Editing a minibinder against a bacterial CoA-binding domain-containing protein

The target was a bacterial CoA-binding domain-containing protein.

Target sequence, possibly a single domain of the protein: MGKPTVAIIGASADRQKYGNKSVRAHLKQGYDVYPVHPTESSIEGLTAYPSLEQVPSKQLDRISVYVPPEVGIQLLEQIRNRGANEVWFNPGSESPDLLARAKELGLNVIQACSIIAIGESPSDHPE

Starting binder sequence: SPKKIVKKAIKKYKKKGIPFKVAAKKVIKLMKKLGLSKKNIKRYLELLKAFWKHGDDEILDYFP

Folding the sequences together gives this model.
Amino acid sequence: MGKPTVAIIGASADRQKYGNKSVRAHLKQGYDVYPVHPTESSIEGLTAYPSLEQVPSKQLDRISVYVPPEVGIQLLEQIRNRGANEVWFNPGSESPDLLARAKELGLNVIQACSIIAIGESPSDHPE
Amino acid sequence: SPKKIVKKAIKKYKKKGIPFKVAAKKVIKLMKKLGLSKKNIKRYLELLKAFWKHGDDEILDYFP
Repeated sequence: MGKPTVAIIGASADRQKYGNKSVRAHLKQGYDVYPVHPTESSIEGLTAYPSLEQVPSKQLDRISVYVPPEVGIQLLEQIRNRGANEVWFNPGSESPDLLARAKELGLNVIQACSIIAIGESPSDHPE
Repeated sequence: SPKKIVKKAIKKYKKKGIPFKVAAKKVIKLMKKLGLSKKNIKRYLELLKAFWKHGDDEILDYFP
């Protein structure tokens, strides 16, 4: 009965980006949040990880994706290998090809806004 | 480094307004000249297309 866990792919230090708003919203809702970004080492005061493999949690409840689908396709094997109970593709991150490939890999794909799903609003997390 | 050189060229081509197809040919040629892995050419082209489409500089961070 620990805190829910989320890895945010495409987390950003830029507070205008939804990948940043998602970090802040999940923190507010009591998640253990693992920002994932290939080059940033810190996002919103949290350690950021260059890949899902380096995320220290043993189990992820969610992986939430904020990168364009062309980037997301490049990351699908990493997502499969790490695993999570749910894999969320937020608006702007999905494409028919990406979703078909994710489903073929057996991922539990959800197409929705992760921020709204946890009872938050992007507008409540300004720049 | 070869990766840094290629990313610098990609930014230059985008800023100049070079069409994606022309930029893709130039990037492939540069990668081959610098000895970058053939397995990464396909990944670079997909990410290059995304960069031309979205214009988001953060995409450059995902080039392998």

All structures described here were generated computationally, and the effects on binding were predicted from them rather than measured.

Variant 1 introduced E46L+E58W into the starting design, the initial baseline, and predicted affinity decreased. The edits replaced glutamates in the binder's third and fourth helices with hydrophobic residues. Neither design could be placed reliably on the target, so there were no contacts to explain the difference, and both edits were dropped.

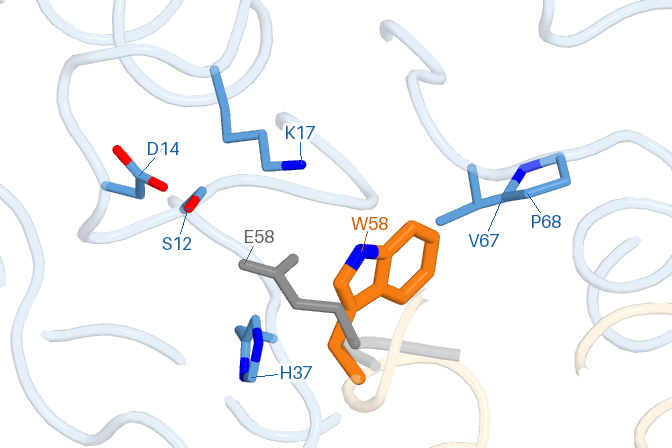
Binder edit E58W, with the old side chain in gray, the new one in orange, and target residues including S12, K17 and H37 in blue. Only one of the repeated predictions is pictured each time, with dashes for its possible hydrogen bonds; the text goes by what most predictions agree on, which may be fewer bonds.

Variant 2 made the edit I59L in helix 4, which increased predicted affinity. With isoleucine the binder had no well-defined position, whereas with leucine it docked, and L59 rested against target P68. The two side chains are equal in size, but leucine branches farther from the backbone and is generally more comfortable in a helix. It may have steadied the helix or fitted the proline ring better in this sequence. This variant became the baseline.

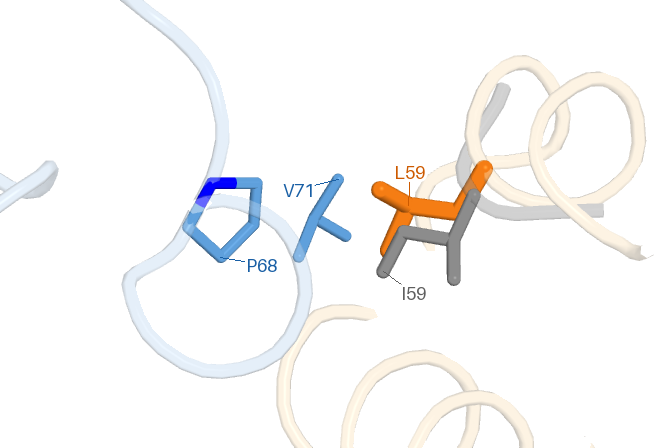
Binder edit I59L beside target P68 and V71.

Variant 3 combined W52F+H54E+L59I, and predicted affinity fell. In the baseline, binder H54 and L59 both lay against target P68, while binder W52 had no lasting contact. After the edits, the binding mode was uncertain. Undoing the previous gain at position 59 was a plausible cause, but this variant alone could not separate the three edits. None was retained.

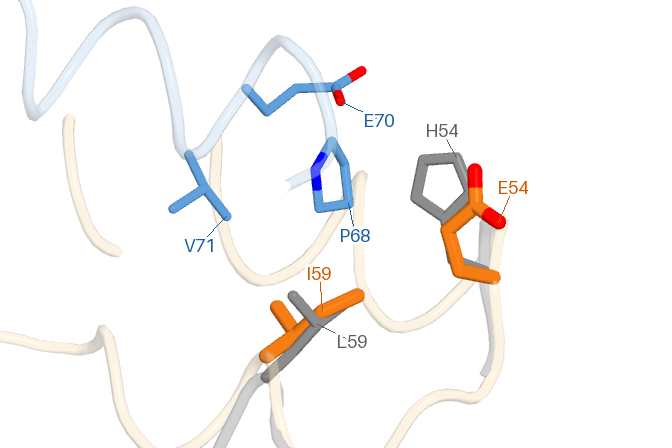
Binder edits L59I and H54E with target P68, E70 and V71.

Variant 4 carried E58T alone and gave a large decrease in predicted affinity. From helix 4, binder E58 had hydrogen-bonded to target S12 and H37, packed against that histidine, and formed a salt bridge with target K17. With threonine, no dependable complex emerged. Threonine can form hydrogen bonds, but it is short and uncharged, so it probably could neither span this polar site nor complement the lysine. The baseline kept E58.

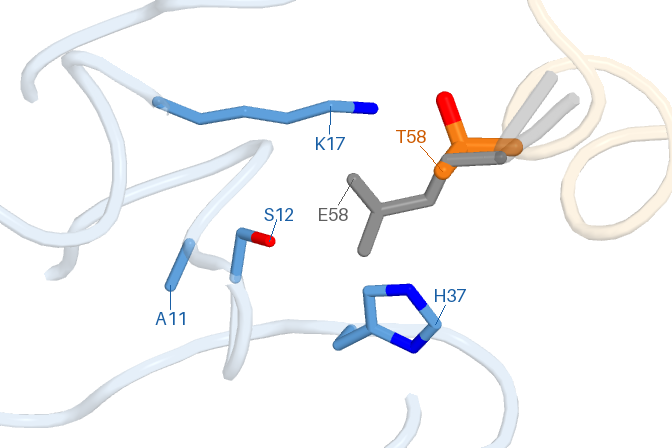
Binder edit E58T among target A11, S12, K17 and H37.

With K53Y+E58N+D61F, variant 5 also lowered predicted affinity sharply. Binder K53 had formed a salt bridge with target E70, binder E58 had done the same with target K17, and binder D61 had rested on target H37 and T39. All three side chains lost their charge, and the binder's placement became unclear. Losing E58 might have been enough, given variant 4, although the new aromatic rings could have added to the cost. The variant was discarded.

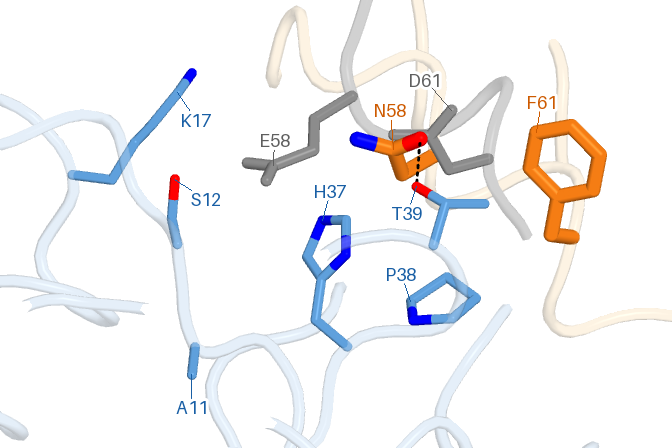
Binder edits E58N and D61F near target S12, K17, H37, P38 and T39.

Variant 6 changed helix 3 with R43K+E46M+L47T, and predicted affinity increased. Binder R43 had only grazed target Q74, whereas K43 packed against it and made a hydrogen bond involving the backbone. Binder E46 had brushed target E70 and Q74, while M46 settled against target I73 and Q74. At binder position 47, leucine's packing with target V71 and Q74 gave way to a hydrogen bond from threonine to Q74. The unedited binder residue A50 also gained contact with target P68.

Methionine plausibly helped by removing a negative charge near E70 and offering a flexible nonpolar surface to I73, while threonine's hydroxyl suited the glutamine amide. The gain belonged to the set, however, and all three edits entered the baseline together.

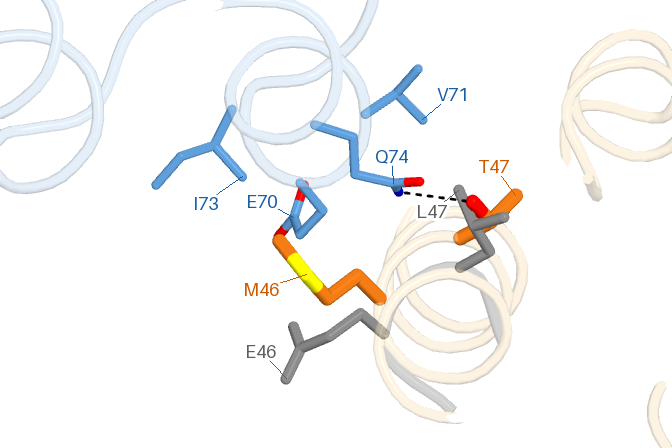
Binder edits E46M and L47T facing target E70, V71, I73 and Q74.

Variant 7 introduced K49D, and predicted affinity dropped steeply. Binder K49, in helix 3, had no consistent contact with the target, but aspartate put a negative charge close to target E70. Repulsion was the likely explanation, perhaps compounded by aspartate's poor helix-forming tendency. A position can evidently be sensitive to charge even without a steady partner. K49 stayed.

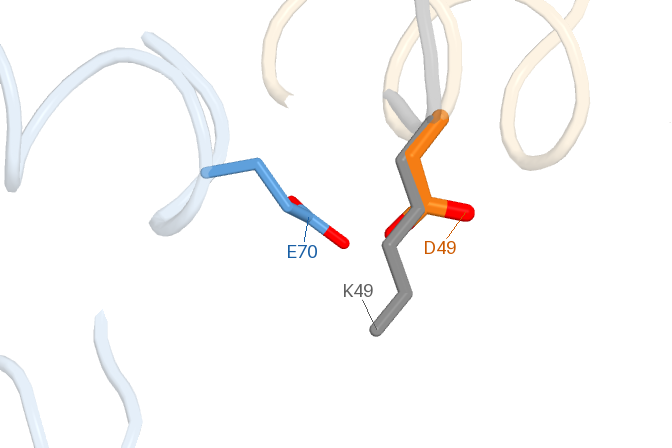
Binder edit K49D next to target E70.

In variant 8, D61P reduced predicted affinity. Binder D61 had packed against target H37 and T39, and the proline lay against H37 and P38 instead. Nearby, binder E58 lost its salt bridge to target K17 and its hydrogen bond to target H37. Proline lacks the backbone hydrogen that helps hold a helix together, so it may have distorted helix 4 and displaced E58, one turn away. The edit was not kept.

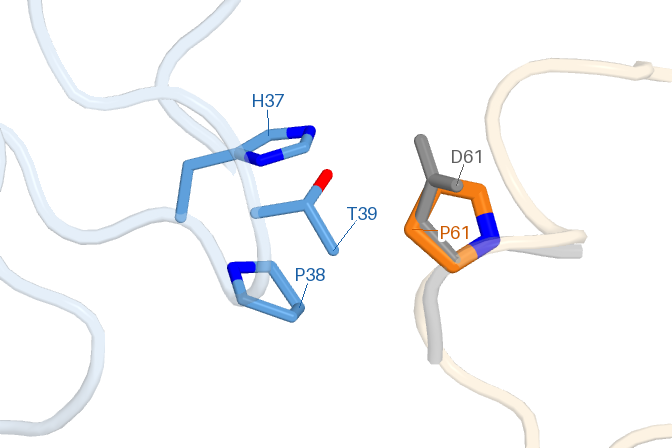
Binder edit D61P with target H37, P38 and T39.

Variant 9, K11I+D61P+F63L, produced a large decrease in predicted affinity. Neither binder K11 in helix 1 nor binder F63 in the terminal loop had engaged the target steadily, while D61 had touched target H37 and T39. The variant could not be docked with confidence. Since proline alone had cost less, the other edits may have added a penalty through the binder's own fold, although the contacts could not show this. The baseline was unchanged.

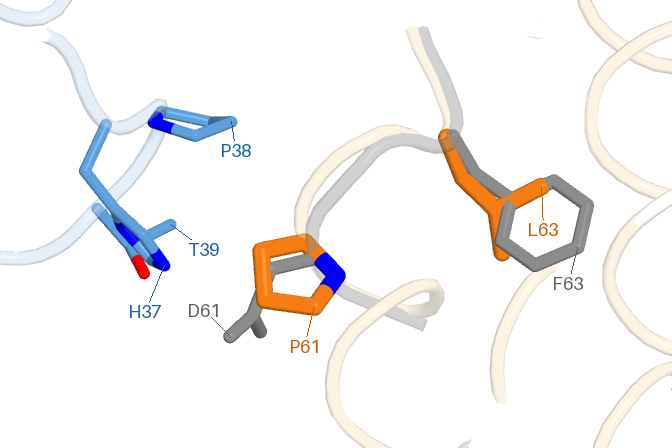
Binder edits D61P and F63L, shown with target H37, P38 and T39.

Variant 10 paired M46E+L59I, and predicted affinity fell far below the baseline. Both edits restored starting residues, replacing the methionine that met target I73 and Q74 and the leucine that met target P68. No reliable binding arrangement remained. Returning an acid to the neighborhood of target E70 may have been costly, but its effect could not be separated from that of isoleucine. M46 and L59 were retained.

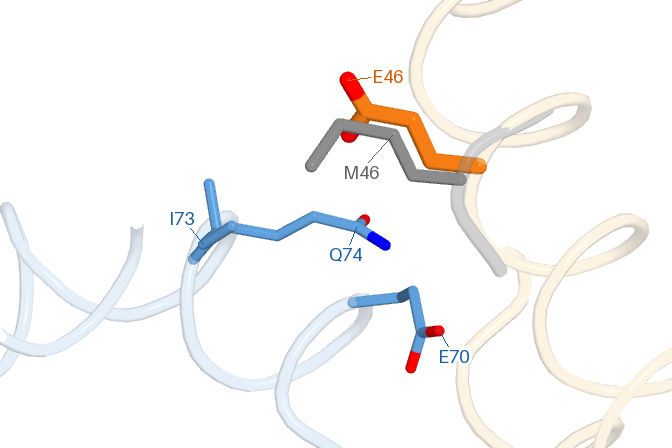
Binder edit M46E near target E70, I73 and Q74.

Variant 11 placed E58V+Y62S in helix 4, decreasing predicted affinity greatly. Binder E58 had bonded with target S12, K17 and H37, and binder Y62 had covered target P38, V67 and V71. The edited binder had no clear position on the target. Valine's side chain cannot make glutamate's polar bonds, and serine is much too small to replace an aromatic ring, so either edit could have hurt. Both were set aside.

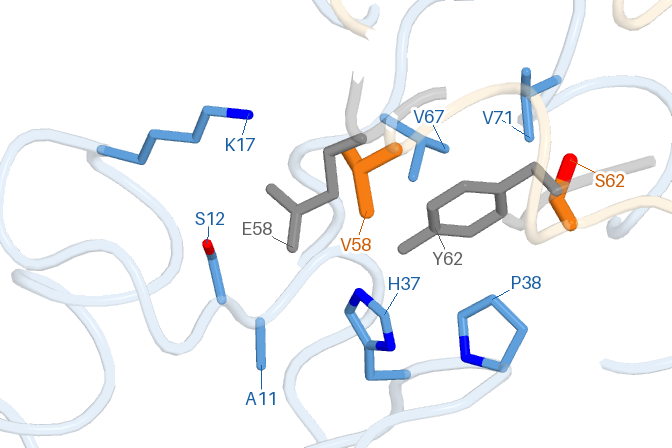
Binder edits E58V and Y62S, overlaid on the baseline's pose, with target S12, K17, H37, P38, V67 and V71.

Variant 12 made the single edit H54E in helix 3, and predicted affinity rose. Both histidine and glutamate packed against target P68, so the contacts did not explain the gain. Glutamate's stronger preference for helices was one possibility. The same edit had been part of the decrease in variant 3, on an earlier baseline, which showed why an edit should not be judged only by the group it arrived in. E54 was carried forward.

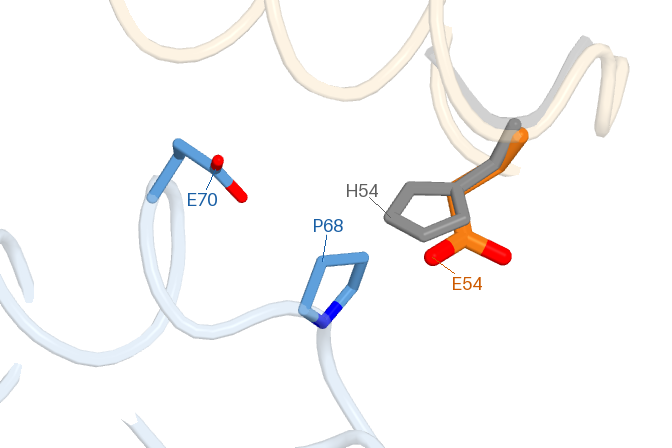
Binder edit H54E beside target P68 and E70.

Variant 13 added W52F+K53R, bringing an increase in predicted affinity. At binder position 52, in helix 3, neither aromatic residue made lasting contact with the target. At position 53, arginine preserved the salt bridge that lysine had made with target E70. Arginine's broad charged group may have paired better with the carboxylate, or phenylalanine may have suited the binder's own packing. Neither edit was isolated, and both joined the baseline.

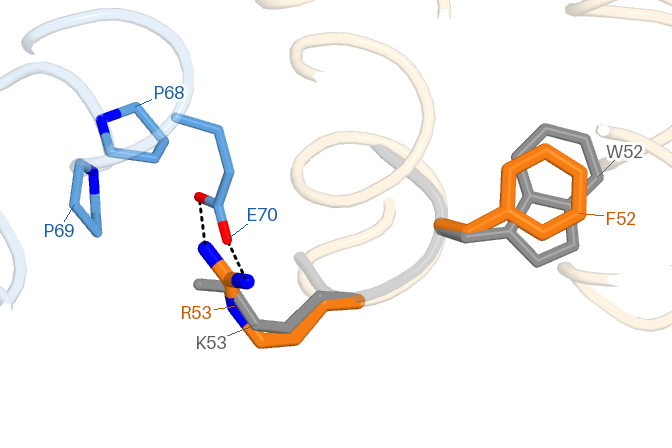
Binder edits K53R and W52F with target P68, P69 and E70.

Variant 14 carried L48M and left predicted affinity essentially unchanged. Neither leucine nor methionine at this helix 3 position touched the target consistently. Binder K49, which by now packed against target E70 in the baseline, lost that contact at no evident cost. The exchange of similar hydrophobic residues appeared tolerable, but the baseline kept L48.

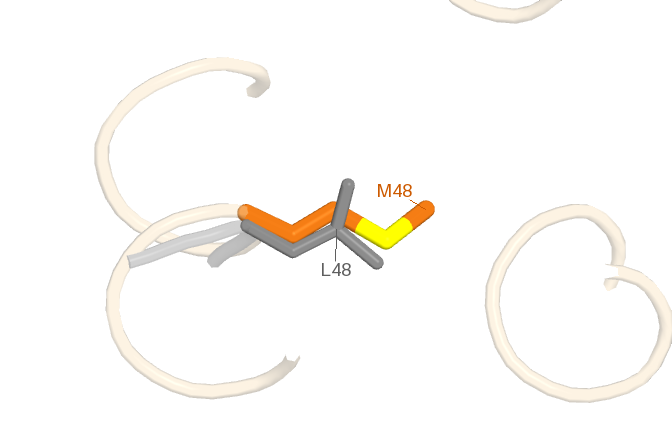
Binder edit L48M, with no target residue near enough to be shown.

For variant 15, D57E+L59I+F63L, predicted affinity stayed about level. Binder positions 57 and 63 had no steady target partner before or after, and I59 packed against target P68 as leucine had. Binder K49 lost its packing with target E70, and binder D61 lost both its packing and a hydrogen bond with target T39. Isoleucine at 59 was thus compatible with a docked complex here, perhaps because the surrounding interface had become more secure. The edits were not adopted.

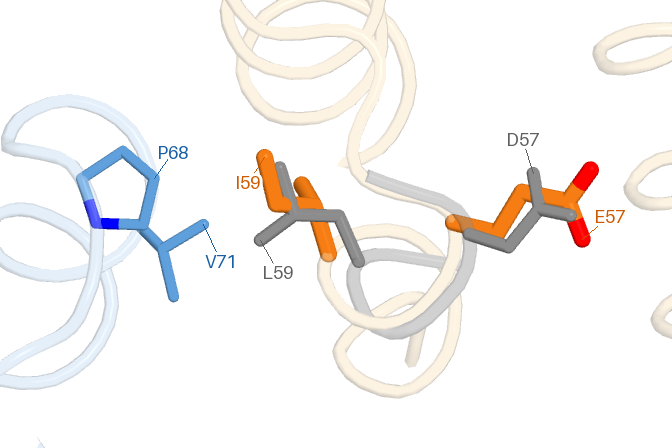
Binder edits L59I and D57E, shown with target P68 and V71.

Variant 16 used D57E+F63L, again with little change in predicted affinity. The edited positions still made no regular target contact, while the packing of binder K49 against target E70 and the hydrogen bond from binder D61 to target T39 disappeared. This variant differed from variant 15 only in keeping L59, suggesting that the choice between leucine and isoleucine mattered much less here than at the start. The baseline stood.

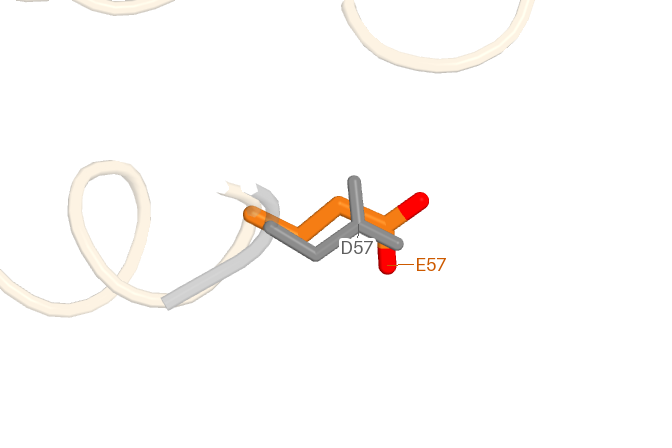
Binder edit D57E, with no target residue close enough to appear.

The best design overall was variant 13, which carried R43K+E46M+L47T+W52F+K53R+H54E+I59L. Its predicted affinity was far higher than that of the starting design, and its interface was modelled with confidence.

Final binder sequence: SPKKIVKKAIKKYKKKGIPFKVAAKKVIKLMKKLGLSKKNIKKYLMTLKAFFREGDDELLDYFP

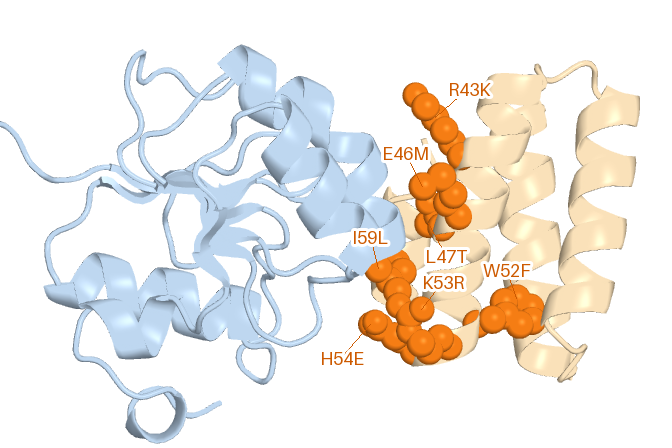
The whole final complex, with the target in pale blue, the binder in pale orange, and side chains that differ from the start as orange spheres.

The predictions favored a binder that presented helices 3 and 4 to the target's loops and to its helix spanning P69 to Q74. The clearest preference was for glutamate at binder position 58, with the reach and charge to engage target S12, K17 and H37. Binder D56 also paired with K17, and binder D61 lay along target H37, P38 and T39. Around target E70, positive charge was favored, supplied by binder R53 and K49.

Nonpolar packing linked these charged sites. Target P68 was surrounded by binder A50, E54 and L59, with leucine the safer choice at 59 although isoleucine was tolerated later. The aromatic binder residue Y62 covered target P38, V67 and V71, though it was never edited alone. At target I73 and Q74, the favored combination was a flexible hydrophobic M46 flanked by the hydrogen-bonding K43 and T47 on the binder.

The predictions argued against short or uncharged replacements for binder E58, proline at 61, and an acid at 49 or, less certainly, at 46. That caution about acids was local, since glutamate was favored at 54. Conservative edits at binder positions 48, 57 and 63, which lacked steady target contacts, offered no predicted gain.